Substitutions in a minibinder against a copper amine oxidase-like N-terminal domain

The target is a copper amine oxidase-like N-terminal domain-containing protein from Armatimonadota: MKALVLAAIALSSVAMAGGEYPLVKVNGKPVEFKGTQPHTIVGRVMVPVRGVFEAIGAYVEYNPVNHRVTARRANEEIDLGLGDKLAHRNGAEIELDVAPLTIEGRMMVPLRFIAESLGATVDYVKDTRTVEITTNENIPGVKQPPR

The starting design is a 94-residue minibinder: DDYEGIFRLSPEEQLAFLKREFEKHKDDPEKMALVASAAASAFWQSYPDDNLKAVLERLKEAGFSPEIRRQIADIWLFIYGPSPGEPPLEELLA

Backbone model:
Amino acid sequence: MKALVLAAIALSSVAMAGGEYPLVKVNGKPVEFKGTQPHTIVGRVMVPVRGVFEAIGAYVEYNPVNHRVTARRANEEIDLGLGDKLAHRNGAEIELDVAPLTIEGRMMVPLRFIAESLGATVDYVKDTRTVEITTNENIPGVKQPPR
Amino acid sequence: DDYEGIFRLSPEEQLAFLKREFEKHKDDPEKMALVASAAASAFWQSYPDDNLKAVLERLKEAGFSPEIRRQIADIWLFIYGPSPGEPPLEELLA
């Protein structure tokens, strides 16, 4: 048996090839996820809160009292909460297929809902198991470039 | 909301502002938690190369209580996650 070293490499390769860890790109650039990786749950790609929001250019707030995340980009605002299928986009209620949940101690959120609600286009490339997110560069945002 | 701009302050101004906000709300646990979350967000944006260890050391040197440091760390780990090779939280708070 090609022991633990090859098993570790093979496990990593099998996990990537098996589609359990979909890849995410924003405007052509891969998003690096430190620690917990994206997961597909009931057909939905779930991601850690951080990583994707920064790449999209969104500001993120977390409310630890009610476990809700608010994200803003340009004139779009969303709100979603741990274990709650009821999300909001600019105050309007939207029912999620999969509620935000915890994996490995990290809050995980539905990627397509987040990206599309904040004005991005989401395409899934089956051959590479990649979610490709494209943002609109002309949308004014609350985020400021560095001086 | 009111805290969105903290990351634009200088390091000294950030720490002074946060100290004032924690003191202002010291008898309101919900507002204390909101300030801790704002602090975590601001540090993540201001110091993207820092790990949690560096953040907690900066807070300890600035005189933040262990309780406040724990709150910031818990939020950091839940939302932003650990860095590779980072010690367990209990060791970081020791």
């Amino acid at each position: 048996m090609k022991a633990l070293v090859l098993a570790a490499i093979a496990l990593s390769s099998v996990a990537m090839a098996g589609g359990e860890y979909p890849l995410v790109k924003v405007n052509g650039k891969p998003v690096e996820f430190k620690g917990t990786q994206p997961h597909t749950i009931v057909g939905r790609v779930m991601v850690p809160v951080r990583g994707v929001f920064e790449a999209i250019g969104a500001y993120v707030e977390y409310n630890p009292v009610n476990h809700r995340v608010t994200a803003r980009r340009a004139n779009e605002e969303i709100d979603l909460g741990l274990g709650d299928k009821l999300a909001h986009r600019n105050g309007a209620e939207i029912e999620l297929d999969v509620a935000p949940l915890t994996i490995e101690g990290r809050m995980m959120v539905p990627l397509r809902f987040i990206a599309e609600s904040l004005g991005a286009t989401v395409d899934y490339v089956k051959d590479t198991r990649t979610v490709e997110i494209t943002t609109n560069e002309n949308i004014p945002g609350v985020k400021q470039p560095p001086r | 909301d009111d805290y969105e701009g903290i990351f634009r302050l200088s390091p000294e101004e950030q720490l002074a502002f946060l100290k004032r906000e924690f003191e202002k709300h010291k008898d309101d646990p919900e507002k204390m938690a909101l300030v801790a979350s704002a602090a975590a967000s601001a540090f993540w944006q201001s110091y993207p190369d820092d790990n949690l260890k560096a953040v907690l050391e900066r807070l300890k040197e600035a005189g933040f209580s262990p309780e406040i440091r724990r709150q910031i760390a818990d939020i950091w780990l839940f939302i932003y996650g650990p860095s590779p090779g980072e010690p367990p939280l209990e060791e970081l708070l020791a």

The site includes the target's strand from Y59 to N63, the adjoining P64 and V65, helical residues V49 and R50, and the stretch from G105 to M107. The binder meets it mainly with its second and fourth helices. All structures and binding effects here are model predictions, and experiments might show otherwise.

The first mutant changes F to Q at position 78. In simulations of the complex, it binds far less favorably than the starting design. The binder's F78, in helix 4, packs against the target's Y62, G105, R106 and M107 and forms a backbone hydrogen bond with M107. With glutamine there is no reliable bound structure, which suggests that a polar amide cannot replace the ring in this largely nonpolar niche.

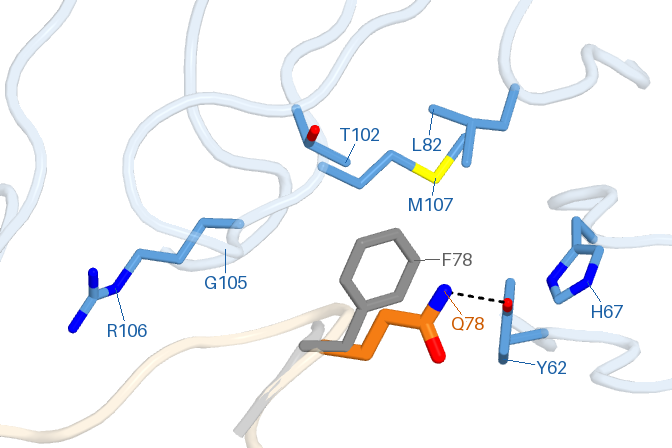
F to Q at position 78 near the target's Y62, R106 and M107, with the old side chain gray, the new one orange and target residues blue. Each close-up shows one of several predicted models, with close polar atoms joined by dashes; the text follows the consensus of the predictions, so the two can differ.

The next mutant combines R to E at position 8, F to M at 78 and Y to W at 80. The computed verdict is greatly reduced binding, again without a dependable placement on the target. The binder's loop residue R8 has no lasting contact to lose, while its Y80, in helix 4, rests on the target's R50. Methionine is nonpolar but lacks the flat ring of F78. That may matter, though the three effects cannot be separated.

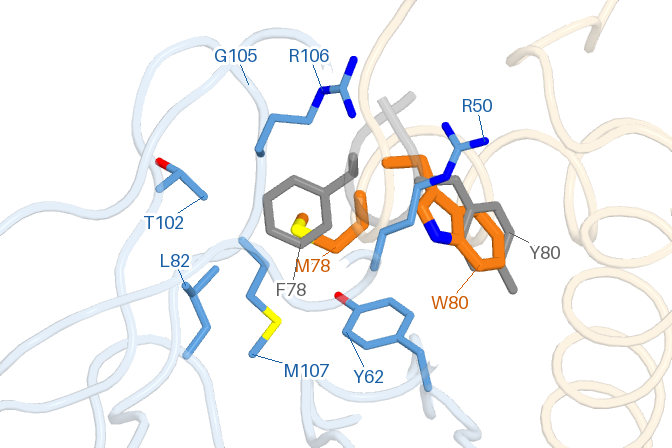
F to M at 78 and Y to W at 80, with the target's R50, Y62 and M107.

Given E to R at position 4, R to K at 8 and F to V at 78, the variant is expected to fall far short of the starting design. Its docking is too uncertain to read. Arginine removes the charge that pairs the binder's loop residue E4 with the target's R72, and valine is much smaller than phenylalanine. Loss of F78 is the common thread so far.

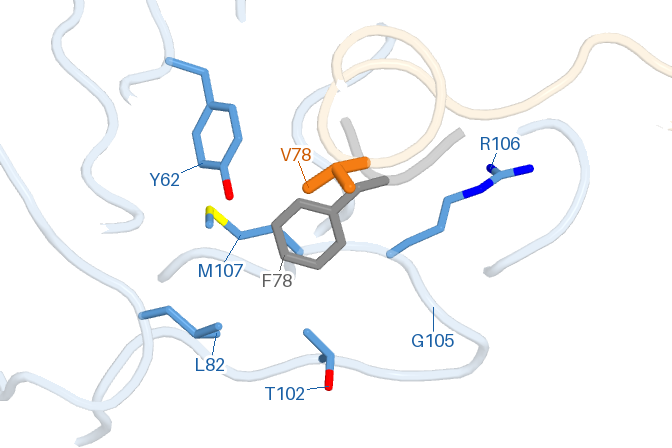
F to V at 78, with the target's Y62, R106 and M107.

With P to E at position 82, predicted binding goes up. This loop residue only grazes the target's K34 and R106 as proline, and those two plus G35 as glutamate. Elsewhere, the binder's W44 gains packing on the target's F53, and the backbone of its L77 hydrogen-bonds to the target's R106. A more flexible loop and a negative charge near basic residues may both help. This becomes the best design so far.

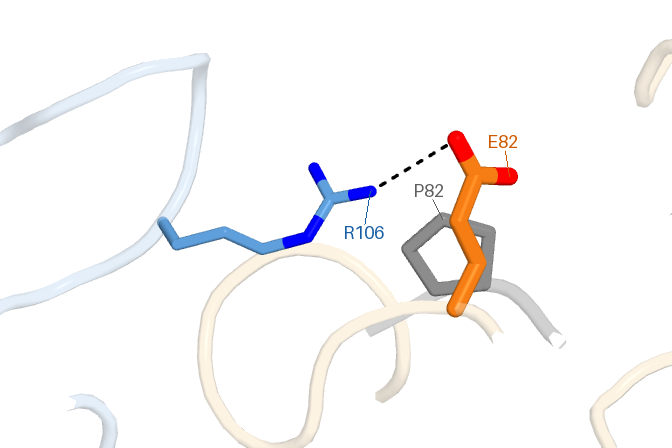
P to E at 82, with the target's R106.

Next come E to I at position 30, D to W at 50 and I to V at 79. The modelled mutant binds much less favorably than the best design so far. Binder position 30, in helix 2, still touches the target's V65, and loop position 50 stays out of contact. In helix 4, the shorter V79 keeps the target's V49 and Y62 but no longer reaches M107. The binder shifts, and its F78 loses the target's L82. Looser nonpolar packing is a plausible cause, but no substitution is tested alone.

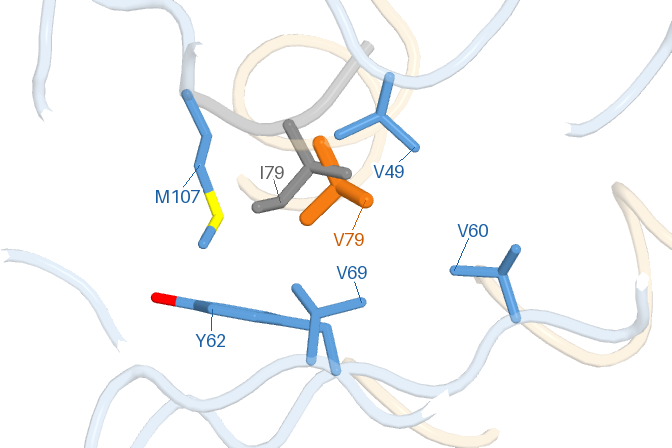
I to V at 79, with the target's V49, Y62 and M107.

The predicted verdict on Q to H at position 45 with I to V at 75 is improved binding. In helix 2, H45 keeps glutamine's packing on the target's Y59 and adds a hydrogen bond to the V60 backbone. Histidine offers both a flat ring and polar nitrogens, a good match for an exposed strand. In helix 4, position 75 trades the target's P64 for Y62. The binder's F7 and S41 also engage the target's Y59, and its F78 reaches T102. The two substitutions share the credit, and both are carried forward.

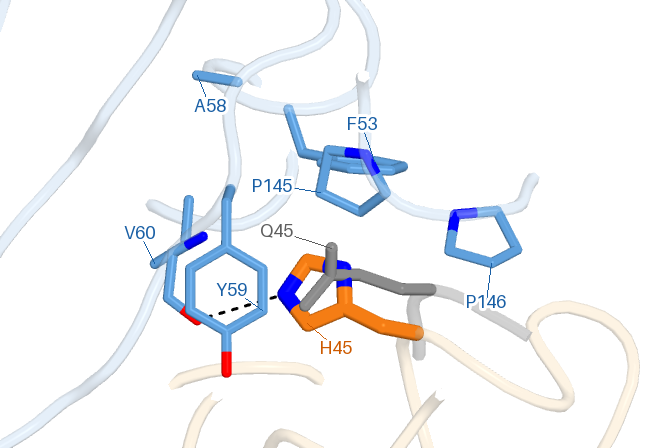
Q to H at 45, with the target's F53, Y59 and V60.

Given D to E at position 1, E to R at 4 and S to D at 83, the mutant is expected to surpass the best design so far. All three lie in binder loops. Position 1 stays clear of the target, and position 83 only brushes its R106. R4 packs on the target's Y59 and R72, but replaces a salt bridge to R72 with two neighboring positive charges. These contacts do not readily explain the gain. All three substitutions are kept.

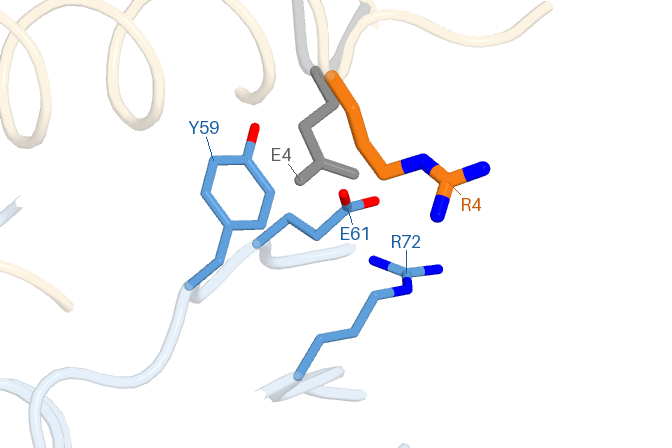
E to R at 4, with the target's Y59, E61 and R72.

With Y to G at position 3, computed binding drops sharply. The binder's Y3 only skims the target's Y59, and glycine makes no steady contact, too small a change to explain the result. The losses lie far along the binder chain, where Y80, G81 and E82 give up contacts with the target's V60, R106 and R50, respectively. The tyrosine may support the binder's own structure. Y3 stays.

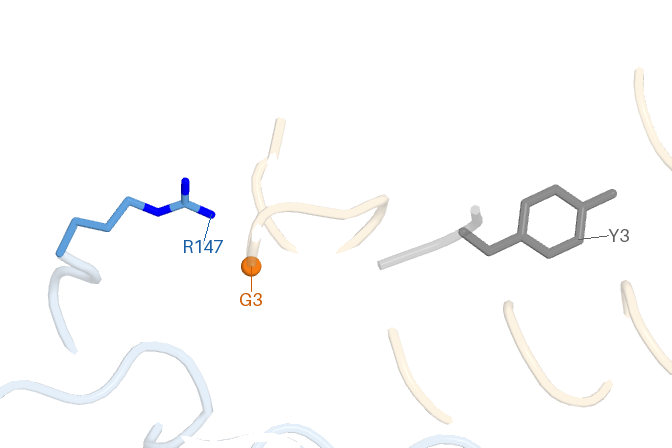
Y to G at 3, with the old binder laid onto the new pose and the target's R147 drawn.

In simulations, the mutant with E to D at position 82 binds about as favorably as the best design so far. In that design, the binder's E82 now packs on the target's K34 and R50 and forms a salt bridge with R50. The shorter aspartate keeps the packing and exchanges the bridge for hydrogen bonds to the backbone of the target's K34 and G35. The trade appears even, and E82 is retained.

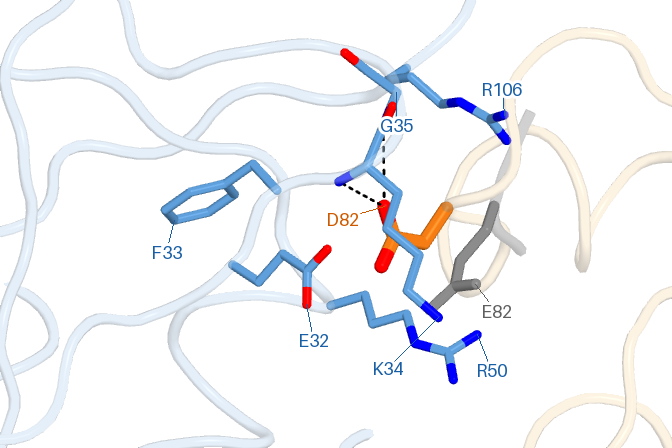
E to D at 82, with the target's K34, G35 and R50.

For W to Y at position 44, Y to R at 80 and P to D at 84, the modelled verdict is much weaker binding. In helix 2, the smaller Y44 keeps the target's R50 but touches E54 instead of F53. The binder's Y80 packs on the target's V60 and hydrogen-bonds to its backbone, whereas R80 loses both and brings a positive charge close to the target's R50. In the loop, D84 abandons proline's packing on the target's K34 and G35. The hydrogen bond from the binder's H45 also goes. Any of these could contribute.

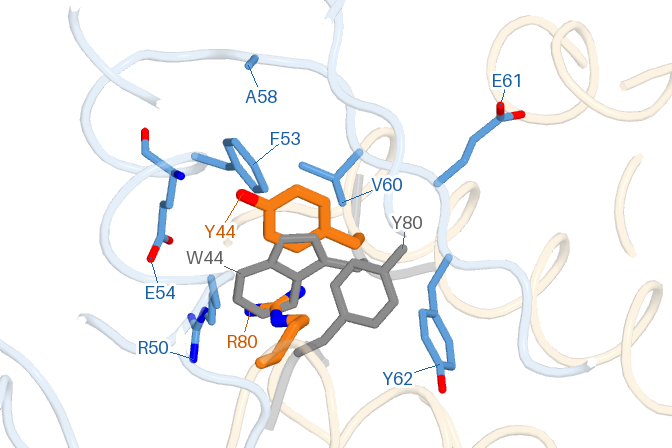
W to Y at 44 and Y to R at 80, with the target's R50, F53, E54 and V60.

Given R to D at position 4, the mutant is expected to fall short of the best design so far. Aspartate still touches the target's Y59 and forms a salt bridge with R72, but it loses arginine's packing on R72 and sits close to the target's acidic E61. With both charges nearby on the target, one salt bridge is apparently a poor guide to the net effect.

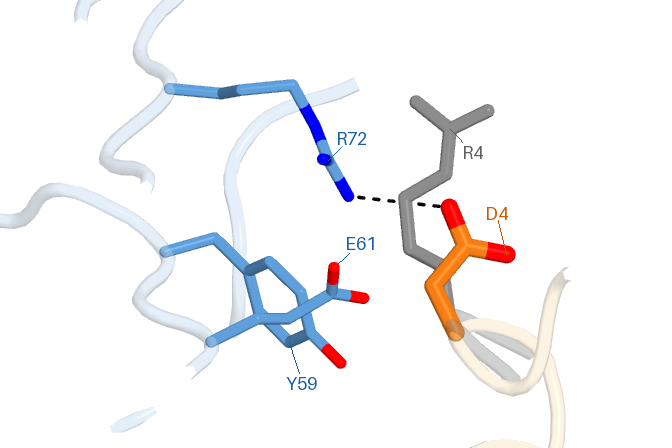
R to D at 4, with the target's Y59, E61 and R72.

With R to K at position 4, L to E at 34 and L to I at 77, predicted binding falls steeply. K4 remains positive but packs on the target's E61 and R72, leaving Y59. In helix 2, E34 keeps the target's V65 and loses N63. In helix 4, I77 keeps its backbone hydrogen bond to the target's R106 and adds packing there. Some contacts form elsewhere, but the binder's V75, F78 and Y80 each lose one. The cost cannot be assigned to a single substitution.

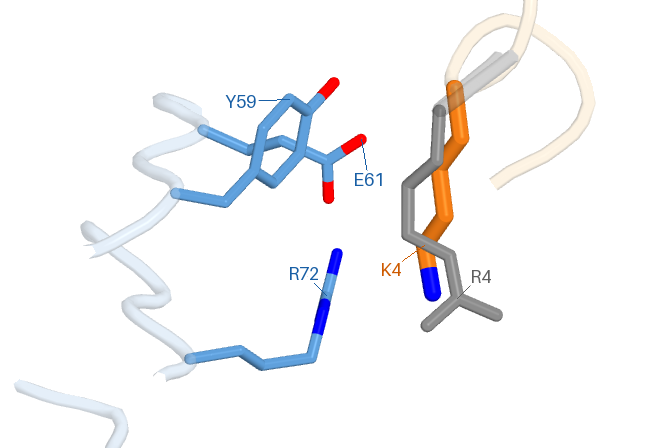
R to K at 4, with the target's Y59, E61 and R72.

Another mutant carries R to Q at position 8, Y to R at 80 and E to Y at 82. Its simulated binding is far less favorable than that of the best design so far. Q8 merely brushes the target's K143 and P145. R80 again gives up the target's V60 and approaches R50, while Y82 cannot form glutamate's salt bridge to R50. The binder shifts, and its L77, F78 and I79 lose contacts. Removing a negative charge and adding a positive one beside a target arginine is probably unfavorable.

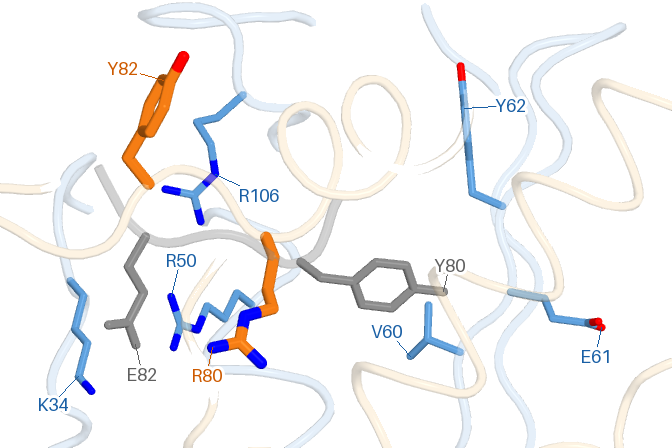
Y to R at 80 and E to Y at 82, with the target's K34, R50 and V60.

The computed verdict on E to Y at position 82 alone is reduced binding, a smaller setback than in the preceding combination. Tyrosine makes only glancing contact with the target's K34 and R50. The binder's D83 takes over the salt bridge to R50, but its I79 loses a backbone hydrogen bond to that residue, and its R4 and F78 lose some packing. Compared with proline and tyrosine, an acidic residue seems the better fit here.

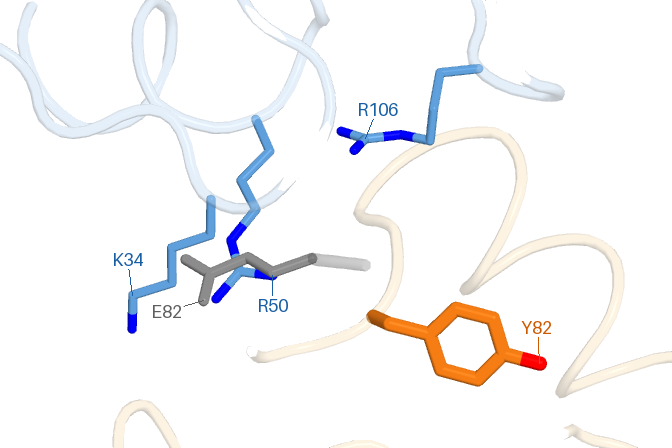
E to Y at 82, with the target's K34, R50 and R106.

Given Y to L at position 80, the mutant is expected to fall far below the best design so far. Leucine packs on the target's R50, but lacks the reach and hydroxyl group of tyrosine. The contacts with the target's V60 disappear, as does the hydrogen bond to R50. The following binder loop gains backbone hydrogen bonds, yet E82 loses its packing on the target's R50, and P84 leaves K34 and G35. Tyrosine may therefore both anchor the helix and position the loop.

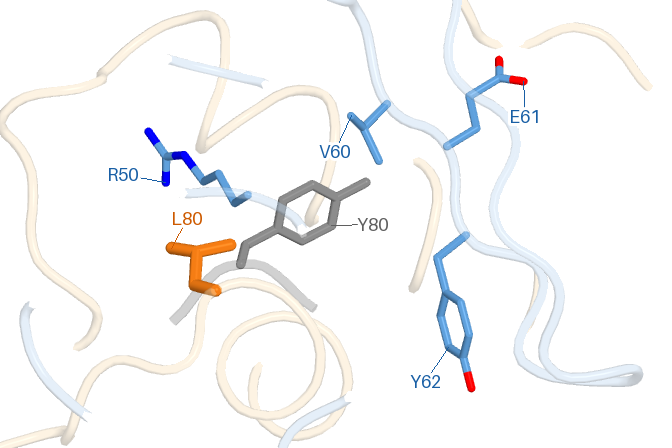
Y to L at 80, with the target's R50, V60 and Y62.

The best design overall carries D to E at position 1, E to R at 4, Q to H at 45, I to V at 75, P to E at 82 and S to D at 83. It is predicted to bind far better than the starting design, with a confidently modelled interface.

Its sequence is: EDYRGIFRLSPEEQLAFLKREFEKHKDDPEKMALVASAAASAFWHSYPDDNLKAVLERLKEAGFSPEIRRQIADVWLFIYGEDPGEPPLEELLA

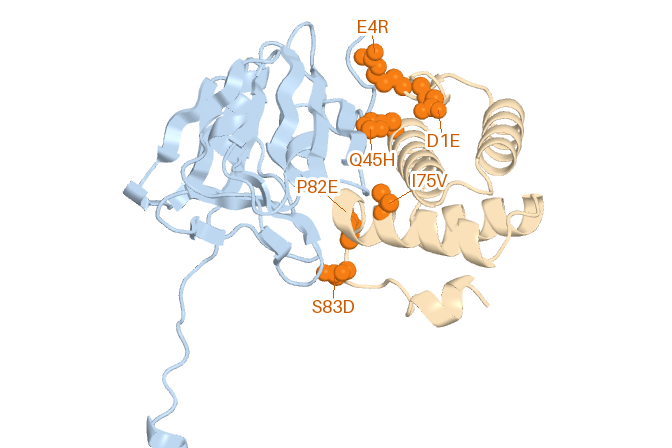
The final complex, with the target pale blue, the binder pale orange and side chains that differ from the start as orange spheres.

For this target, the predictions favor a binder anchored by the end of helix 4. Phenylalanine at 78 fits among the target's Y62, L82, T102 and M107, and tyrosine at 80 reaches the target's V60 and its backbone. Between them, isoleucine at 79 covers the target's V49, Y62 and M107. Helix 2 supplies W44 against the target's R50 and F53, while the binder's S37, S41 and H45 hydrogen-bond to the backbone of the target's strand. The evidence for positions 44, 45 and 79 comes only from combined substitutions.

At the edges, the predictions favor glutamate or aspartate at binder position 82, facing the target's K34 and R50, and arginine over aspartate at position 4. They disfavor glycine at 3, glutamine at 78, leucine at 80 and tyrosine at 82. More tentatively, they argue against any other replacement of the binder's F78 and against a positive charge at position 80, next to the target's R50.